Side-chain substitutions in a minibinder against a putative Holliday junction resolvase

A phenylalanine on a β-strand marks the binding site of this target, a putative Holliday junction resolvase from a viral metagenome. Its ring belongs to a hydrophobic patch bordered by loops and arginine-bearing helices. All structures and binding outcomes here are computational predictions, and none has been measured by experiment.

Target sequence: MASKYSQGRAFEWKVRDDLRSKGYDVGRTAGSKSPIDLFAVPRTGTGLLFVQCKLGSMSKAEKIVFYQFSTRAGADCLLATRRKEGRKYVIVYERIVFTGEAVECKISGRLTGPSKM

Starting binder, 93 residues: QESKAEQRRRVRQLKAAKRVLLNLAKFVVEDDVSEEMQKALADMKRVVRKIDENPDSGAAEELLREARRVKIRFLQVLFGYDPKEEAALKALQ

The predicted pose of the binder on its target:
Amino acid sequence: MASKYSQGRAFEWKVRDDLRSKGYDVGRTAGSKSPIDLFAVPRTGTGLLFVQCKLGSMSKAEKIVFYQFSTRAGADCLLATRRKEGRKYVIVYERIVFTGEAVECKISGRLTGPSKM
Amino acid sequence: QESKAEQRRRVRQLKAAKRVLLNLAKFVVEDDVSEEMQKALADMKRVVRKIDENPDSGAAEELLREARRVKIRFLQVLFGYDPKEEAALKALQ
């Protein structure tokens, strides 16, 4: 039996573990100090990902703020959500661009984040 | 010549690593920063200097590893500190 708080934390951990399996070192952020849930650094190469994990949706305005924050650090701006496929959920990664649009992408463990897919 | 293409790739990686460290340093105004943040910032600046002084591919692997370590540490300090996550991150060094 999982609380709503525990469900949100569990999804963050699943995203963290998935990114780690794909060649990233991943840290979780503490508390409400920033608009990101995770940062990820590829084990090879020089990239940086900032990640927000959402069980629901993110508004366009939120996406623009998240993009602006991420680009100050030179980080790729990644939204992790989930999509039901059959009886289970799969993680969906979307790269957010300057207009606030989000484009589905596949994660690679190479030199940089999702823009290299 | 296969190593010429590899040399160009490593030089590009060093430039990209430097750019990321410089971008991250812009998150910090030196006023009112903790001692821990001061050290993390100083470490990033030190690695930037090392990259500037060694721009070729000869030391690239070690410099890229150093850049990676200081980047992760800075992010950890900047976004908060989780003892469980710290132990995991240190094990990756």

That phenylalanine is target F39, and binder helix 3 lies across it and target F50. Binder helix 1 runs from target T46 to A73, while helix 4 reaches target R16 and D25. Below, target residues are labelled as such, and all others belong to the binder. Each design is made from, and compared with, the best design so far.

1. A17->L/V20->Q replaces an alanine resting on target T46 and a valine that only grazes target T46, L48 and A73. The modelled interface improves, and both substitutions are kept. L17 stays against target T46, now joined by Q13, and Q20 hydrogen-bonds to that threonine's backbone. A longer, polar side chain probably suits the exposed backbone here, though neither substitution is tested alone.

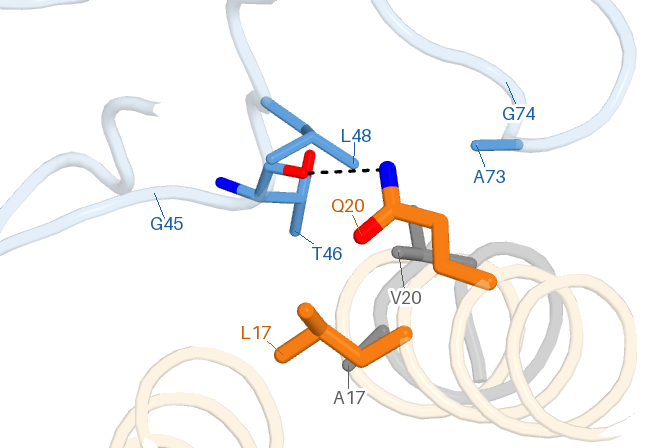
A17->L/V20->Q near target T46, L48 and A73, with old side chains gray, new ones orange and target residues blue. The close-ups each come from a single predicted structure, whose polar contacts are dashed; the discussion ignores those that don't recur across predictions.

2. R68->T shortens an arginine that lies along target V41, R43 and T44 and hydrogen-bonds to the backbone of target R43 and G45. The design is a poorer predicted binder, so R68 stays. Threonine makes only glancing contacts, and is probably too short to replace the arginine's bonds to this loop.

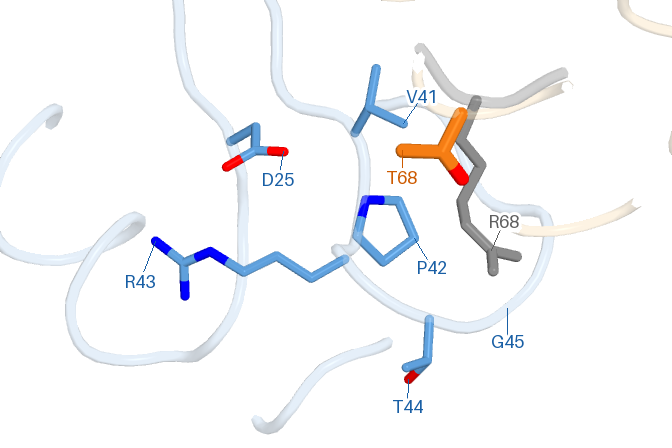
R68->T beside target D25, V41, R43 and G45.

3. E2->P/N23->A/Q76->M/Y81->V alters E2, which has no steady partner, N23 on target A73, Q76 on target F39, and Y81 on target G27 and R28. The set is computed to be favorable and is carried forward. A23 still meets target A73, while V81 settles on target F39, which M76 only brushes. Q20 moves its hydrogen bond to the backbone of target G74, and R68 forms a salt bridge with target D25. Valine may fit the hydrophobic patch well, but the credit belongs to the group.

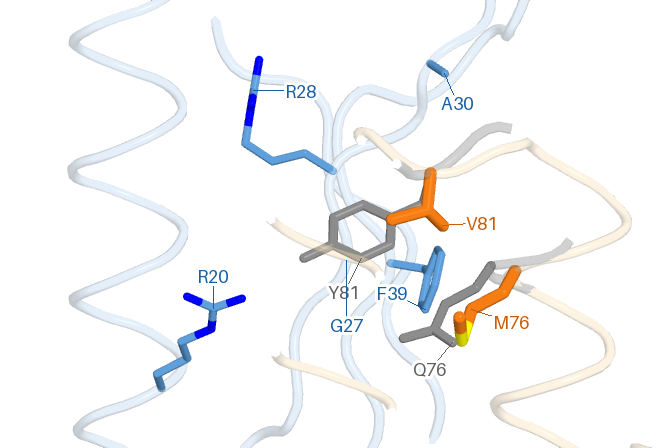
Q76->M/Y81->V with target G27, R28 and F39.

4. E86->L replaces a helix 4 glutamate that has no lasting contact with the target. Predicted binding is essentially unchanged, and the substitution is dropped. Leucine finds no partner either, and a new salt bridge between E85 and target R28 brings no evident gain.

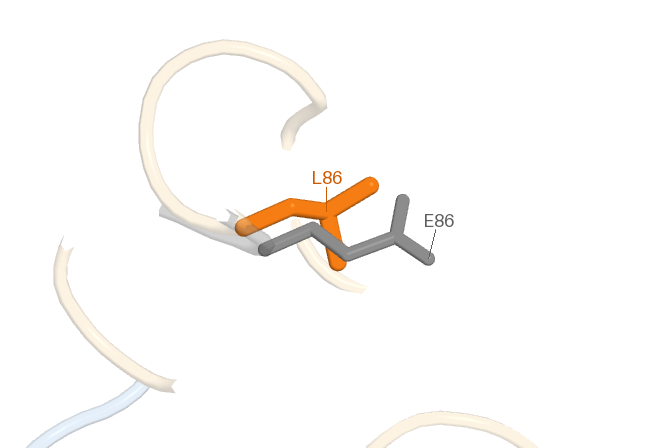
E86->L, with no target residue near enough to draw.

5. F27->A/K71->Y changes a ring lying on target F69, R72 and A73, and a lysine that touches target V41 and bonds to the backbone of target G47. The modelled interface deteriorates sharply, and the pair is discarded. A27 scarcely reaches target R72. Y71 keeps the contact with target V41 without the hydrogen bond, and L75 loses target F50. Lost packing at one position and crowding at the other may both contribute, but their shares cannot be separated.

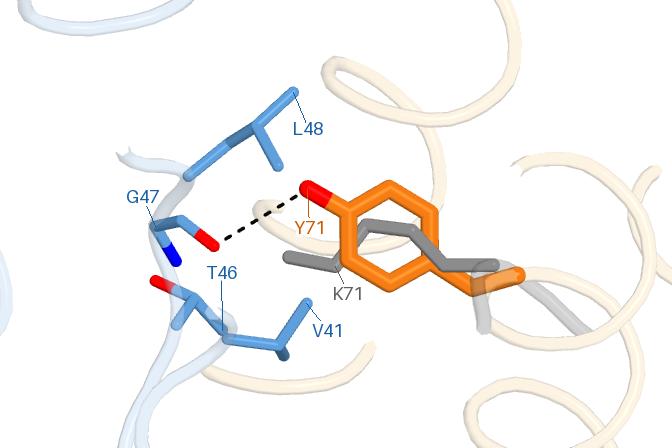
K71->Y beside target V41, T46, G47 and L48.

6. F79->R/G80->K/D82->G/E85->D spans the turn from helix 3 into helix 4. F79 sits among target T29, I36, F50 and F69, and G80 pairs backbone to backbone with target A30. D82 forms a salt bridge with target R28, as E85 does with target R16 and R20. The result is a far poorer predicted binder and is not kept. It cannot be placed reliably on the target, so its contacts are unknown. Plausibly, putting a charge in a hydrophobic pocket and making the binder more positive near target arginines are both costly.

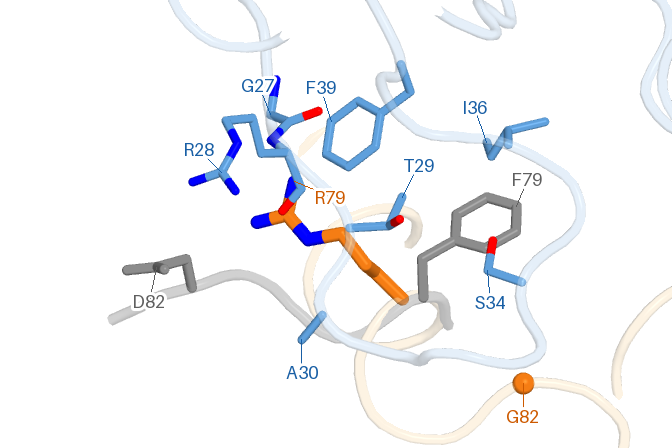
F79->R/D82->G laid onto the earlier design's pose, near target R28, T29, I36 and F39.

7. K71->I replaces the lysine that touches target V41 and bonds to the backbone of target G47. It is predicted to improve binding and joins the best design so far. Isoleucine only skims target V41, so its own contacts do not explain the gain. Elsewhere, Q20 and F27 gain hydrogen bonds to target A73 and R72 respectively, while R68 loses its salt bridge. A compact, uncharged residue may let helix 1 seat better.

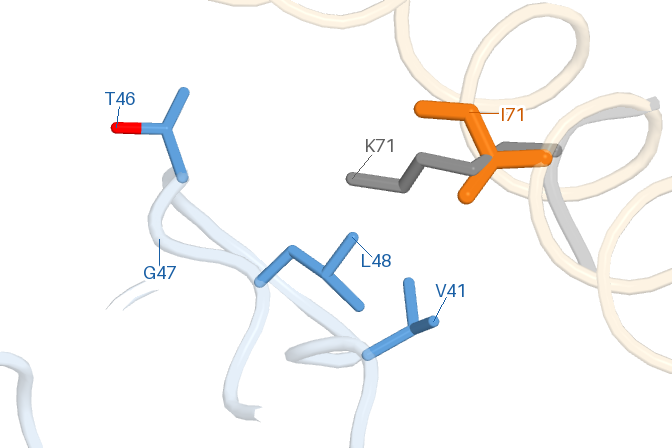
K71->I beside target V41, T46, G47 and L48.

8. V48->A/L75->G trims a helix 2 valine with no steady target contact and a leucine nestled against target F39, L48 and F50. The pair is computed to be unfavorable and is set aside. G75 retains only a trace of contact with target F39. Lost hydrophobic packing and glycine's low helix propensity are likely causes, although A48 could also affect the binder's fold.

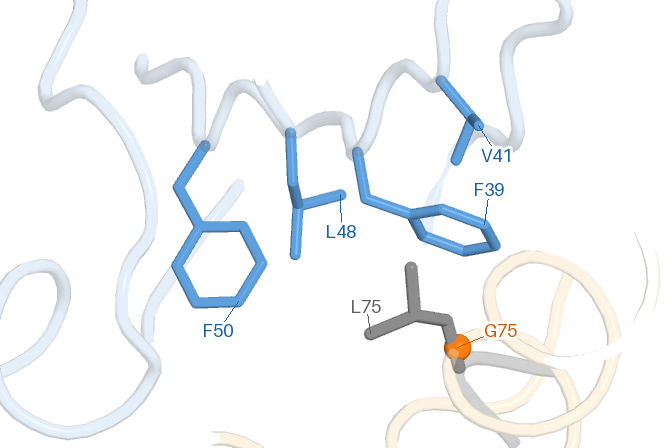
L75->G over target F39, V41, L48 and F50.

9. R10->N/K39->Q removes positive charges from helices 1 and 2, where neither residue engages the target. The design is about as good a predicted binder as before and is not adopted. The new amides also lack partners, which probably explains the indifference.

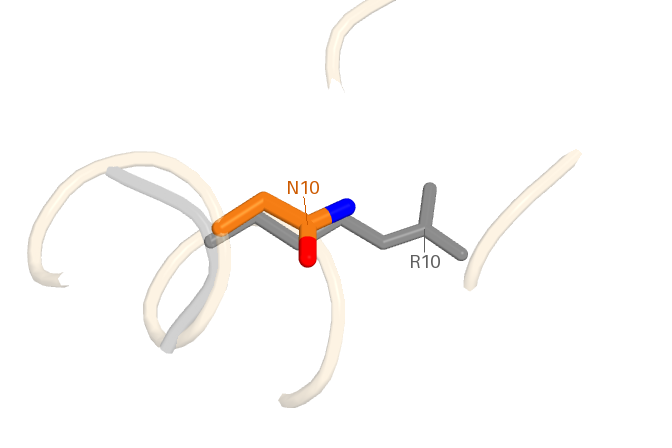
R10->N, with no target residue within drawing range.

10. L24->I/L75->Y/D82->E/L89->Q alters L24 on target L48 and A73, L75 on the hydrophobic patch, D82 bonded to target R28, and L89, which lightly touches target V26, G27 and F39. The set is predicted to impair binding severely and is rejected. The binder shifts: Y75 still covers the patch and Q89 bonds to target R28, but I24 and E82 disengage and Q20 loses its hydrogen bonds. The larger tyrosine may displace helix 1, though any of the substitutions could contribute.

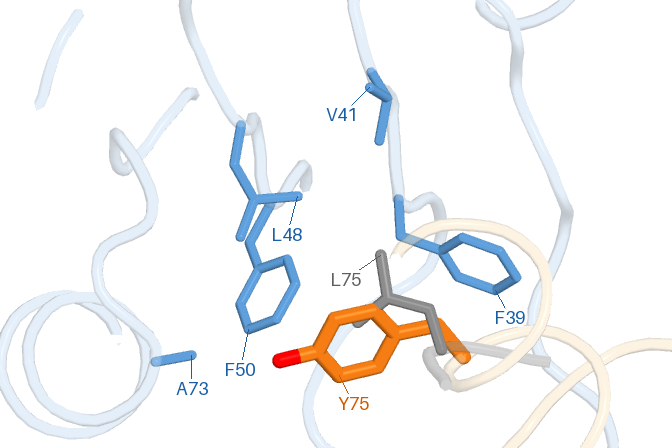
L75->Y among target F39, L48, F50 and A73.

11. A16->L/F27->Y/G80->V/L89->F enlarges A16 on target T46, F27 on target F69, R72 and A73, G80 paired with target A30, and the loosely placed L89. The modelled interface deteriorates, and none is retained. V80 adds packing on target A30, and F89 spreads over target D25, V26, G27 and F39. L16 and Y27 keep their neighbors, though the backbone hydrogen bond from position 27 is lost. The contacts leave the result largely unexplained; valine may strain a turn that suits glycine.

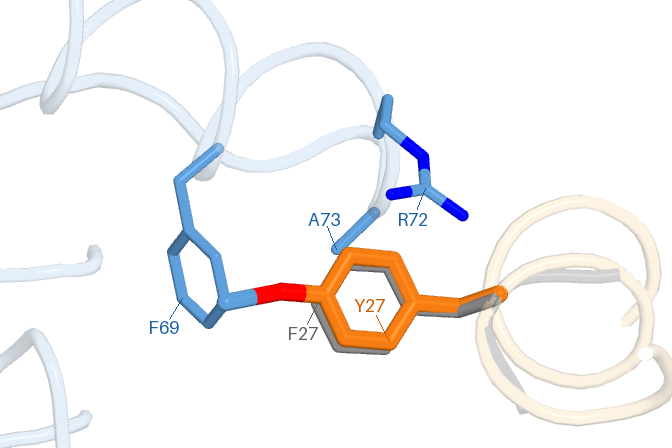
F27->Y against target F69, R72 and A73.

12. R10->N/L41->R changes two helical positions that make no steady contact with the target. The computed effect is neutral, and the best design so far stands. Neither new residue joins the interface, so these changes of charge probably matter little to it.

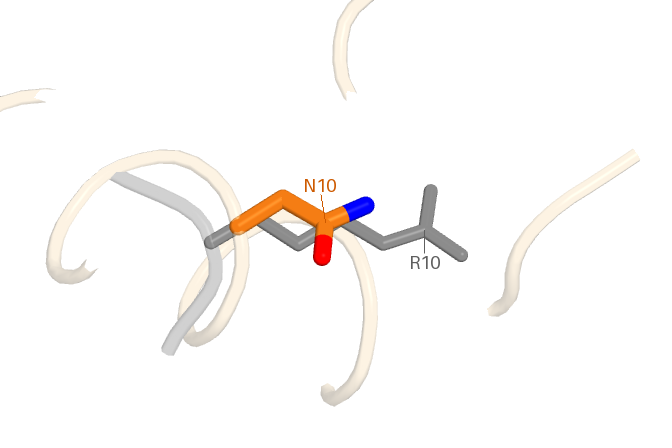
R10->N, with no target residue close enough to show.

13. P83->D replaces a proline at the start of helix 4 that has no target partner. The modelled interface is about as good as before, and proline stays. Aspartate also finds no partner. Neighboring D82 loses its backbone hydrogen bond with target R28, suggesting that this bond is dispensable.

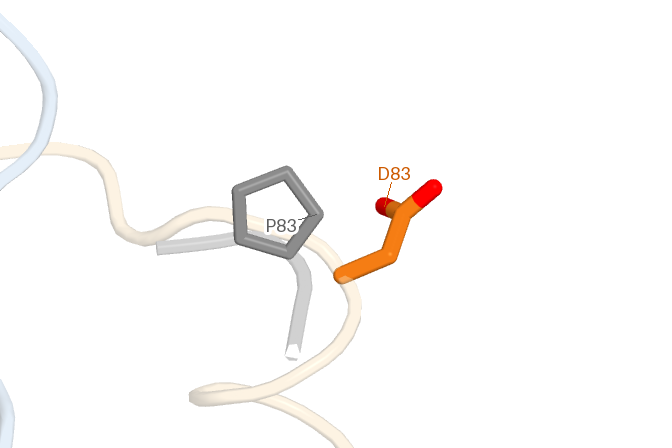
P83->D, too far from the target for any of its residues to be drawn.

14. F27->T removes the ring on target F69, R72 and A73, at a position whose backbone also bonds to target R72. Predicted binding hardly changes, and F27 is retained. Threonine touches only target A73, while E85 gains a salt bridge with target R28. The ring thus seems less important than its contacts suggest, and its loss alone may not explain design 5.

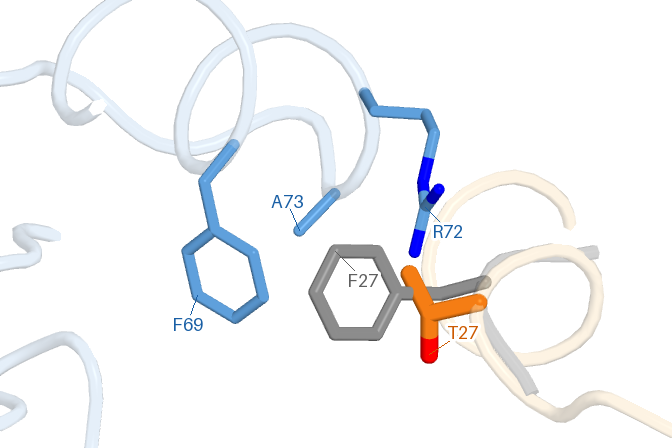
F27->T against target F69, R72 and A73.

15. A23->L/L24->F/M76->L/E85->L changes A23, which grazes target A73 and its neighbors, L24 on target L48 and A73, M76 at the edge of target F39, and E85, which pairs with target R16 and R20. The combination is computed to be unfavorable and is not carried forward. L23, F24 and L76 all pack against the target, but L85 has no steady contact and Q20 loses target L48 and G74. Lost salt bridges and crowding along helix 1 are both plausible causes.

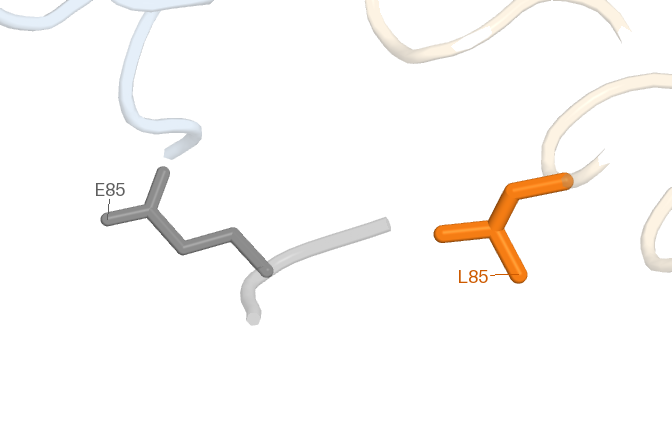
E85->L, with the old binder laid onto the new pose and no target residue near enough to draw.

16. S34->P replaces a loop serine that does not engage the target. Predicted binding holds level, so serine remains. Proline makes no steady contact either, and the loop apparently tolerates its stiffer backbone.

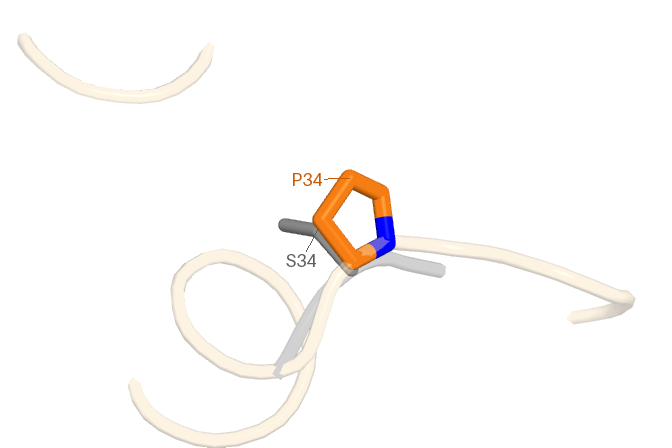
S34->P, with no target residue close enough to appear.

17. L17->T/F79->E/E85->D/L92->F alters L17 on target T46, F79 in its hydrophobic pocket, E85 paired with target R16 and R20, and L92 on target D25. This design is a much poorer predicted binder and is discarded. It adopts a different pose, with E79 at target R16 and R28, F92 on target R20 and V26, and T17 and D85 disengaged. As in design 6, a charged residue 79 probably cannot occupy the pocket, although both designs also shorten E85.

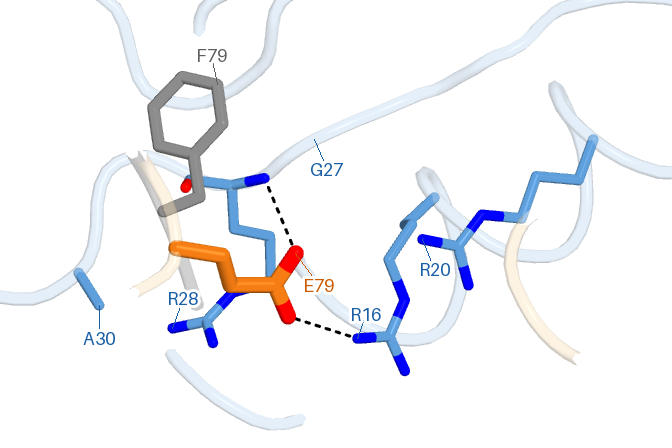
F79->E near target R16, R20 and R28, with the old binder laid onto the new pose.

18. Q1->H changes the amino-terminal residue, which has no stable contact with the target. The substitution is computed to be neutral and is left out. Histidine likewise stays free, and a salt bridge appearing between D82 and target R9 brings no clear benefit.

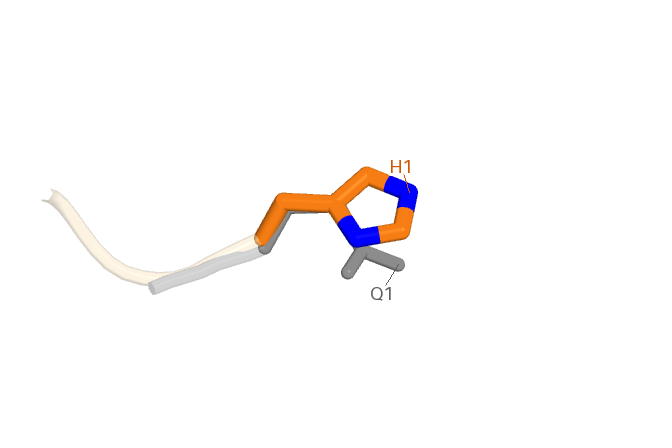
Q1->H, with no target residue in drawing range.

The best design overall is design 7, a far better predicted binder than the start, with a confidently modelled interface. It carries E2->P/A17->L/V20->Q/N23->A/K71->I/Q76->M/Y81->V.

Final sequence: QPSKAEQRRRVRQLKALKRQLLALAKFVVEDDVSEEMQKALADMKRVVRKIDENPDSGAAEELLREARRVIIRFLMVLFGVDPKEEAALKALQ

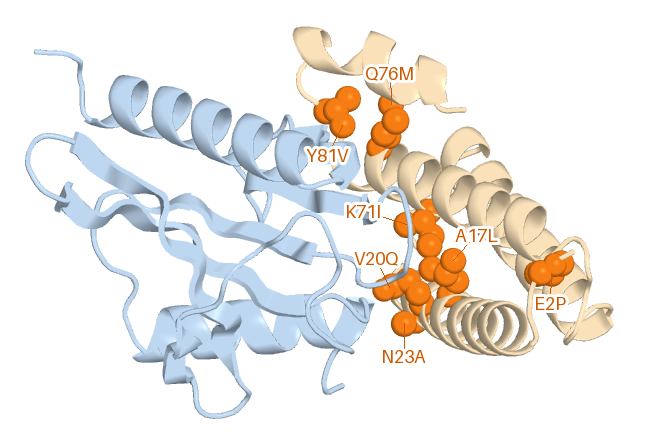
The whole final complex, with the target pale blue, the binder pale orange and side chains that differ from the start as orange spheres.

Against this target, the predictions favor a hydrophobic center with polar attachments around it. L75, F79 and V81 together cover the patch around target F39 and F50, and L24 extends the packing to target L48 and A73. At the rim, they favor long hydrogen-bonding side chains that reach the target's backbone: R68, and Q20, introduced together with L17 on target T46. The acidic D82 and E85 complement target R28, R16 and R20. Position 71 does better with isoleucine than lysine, while position 27 accepts threonine in place of its ring.

Only the preferences at positions 68 and 71 and the tolerance at 27 rest on single substitutions; the others are inferred from groups. With that caution, the predictions argue against a charge at 79, glycine or tyrosine at 75, shortening R68, and disturbing the acids that face the target's arginines. Enlarging several rim residues at once is also computed to be unfavorable, and substitutions made solely outside the interface offer no predicted gain.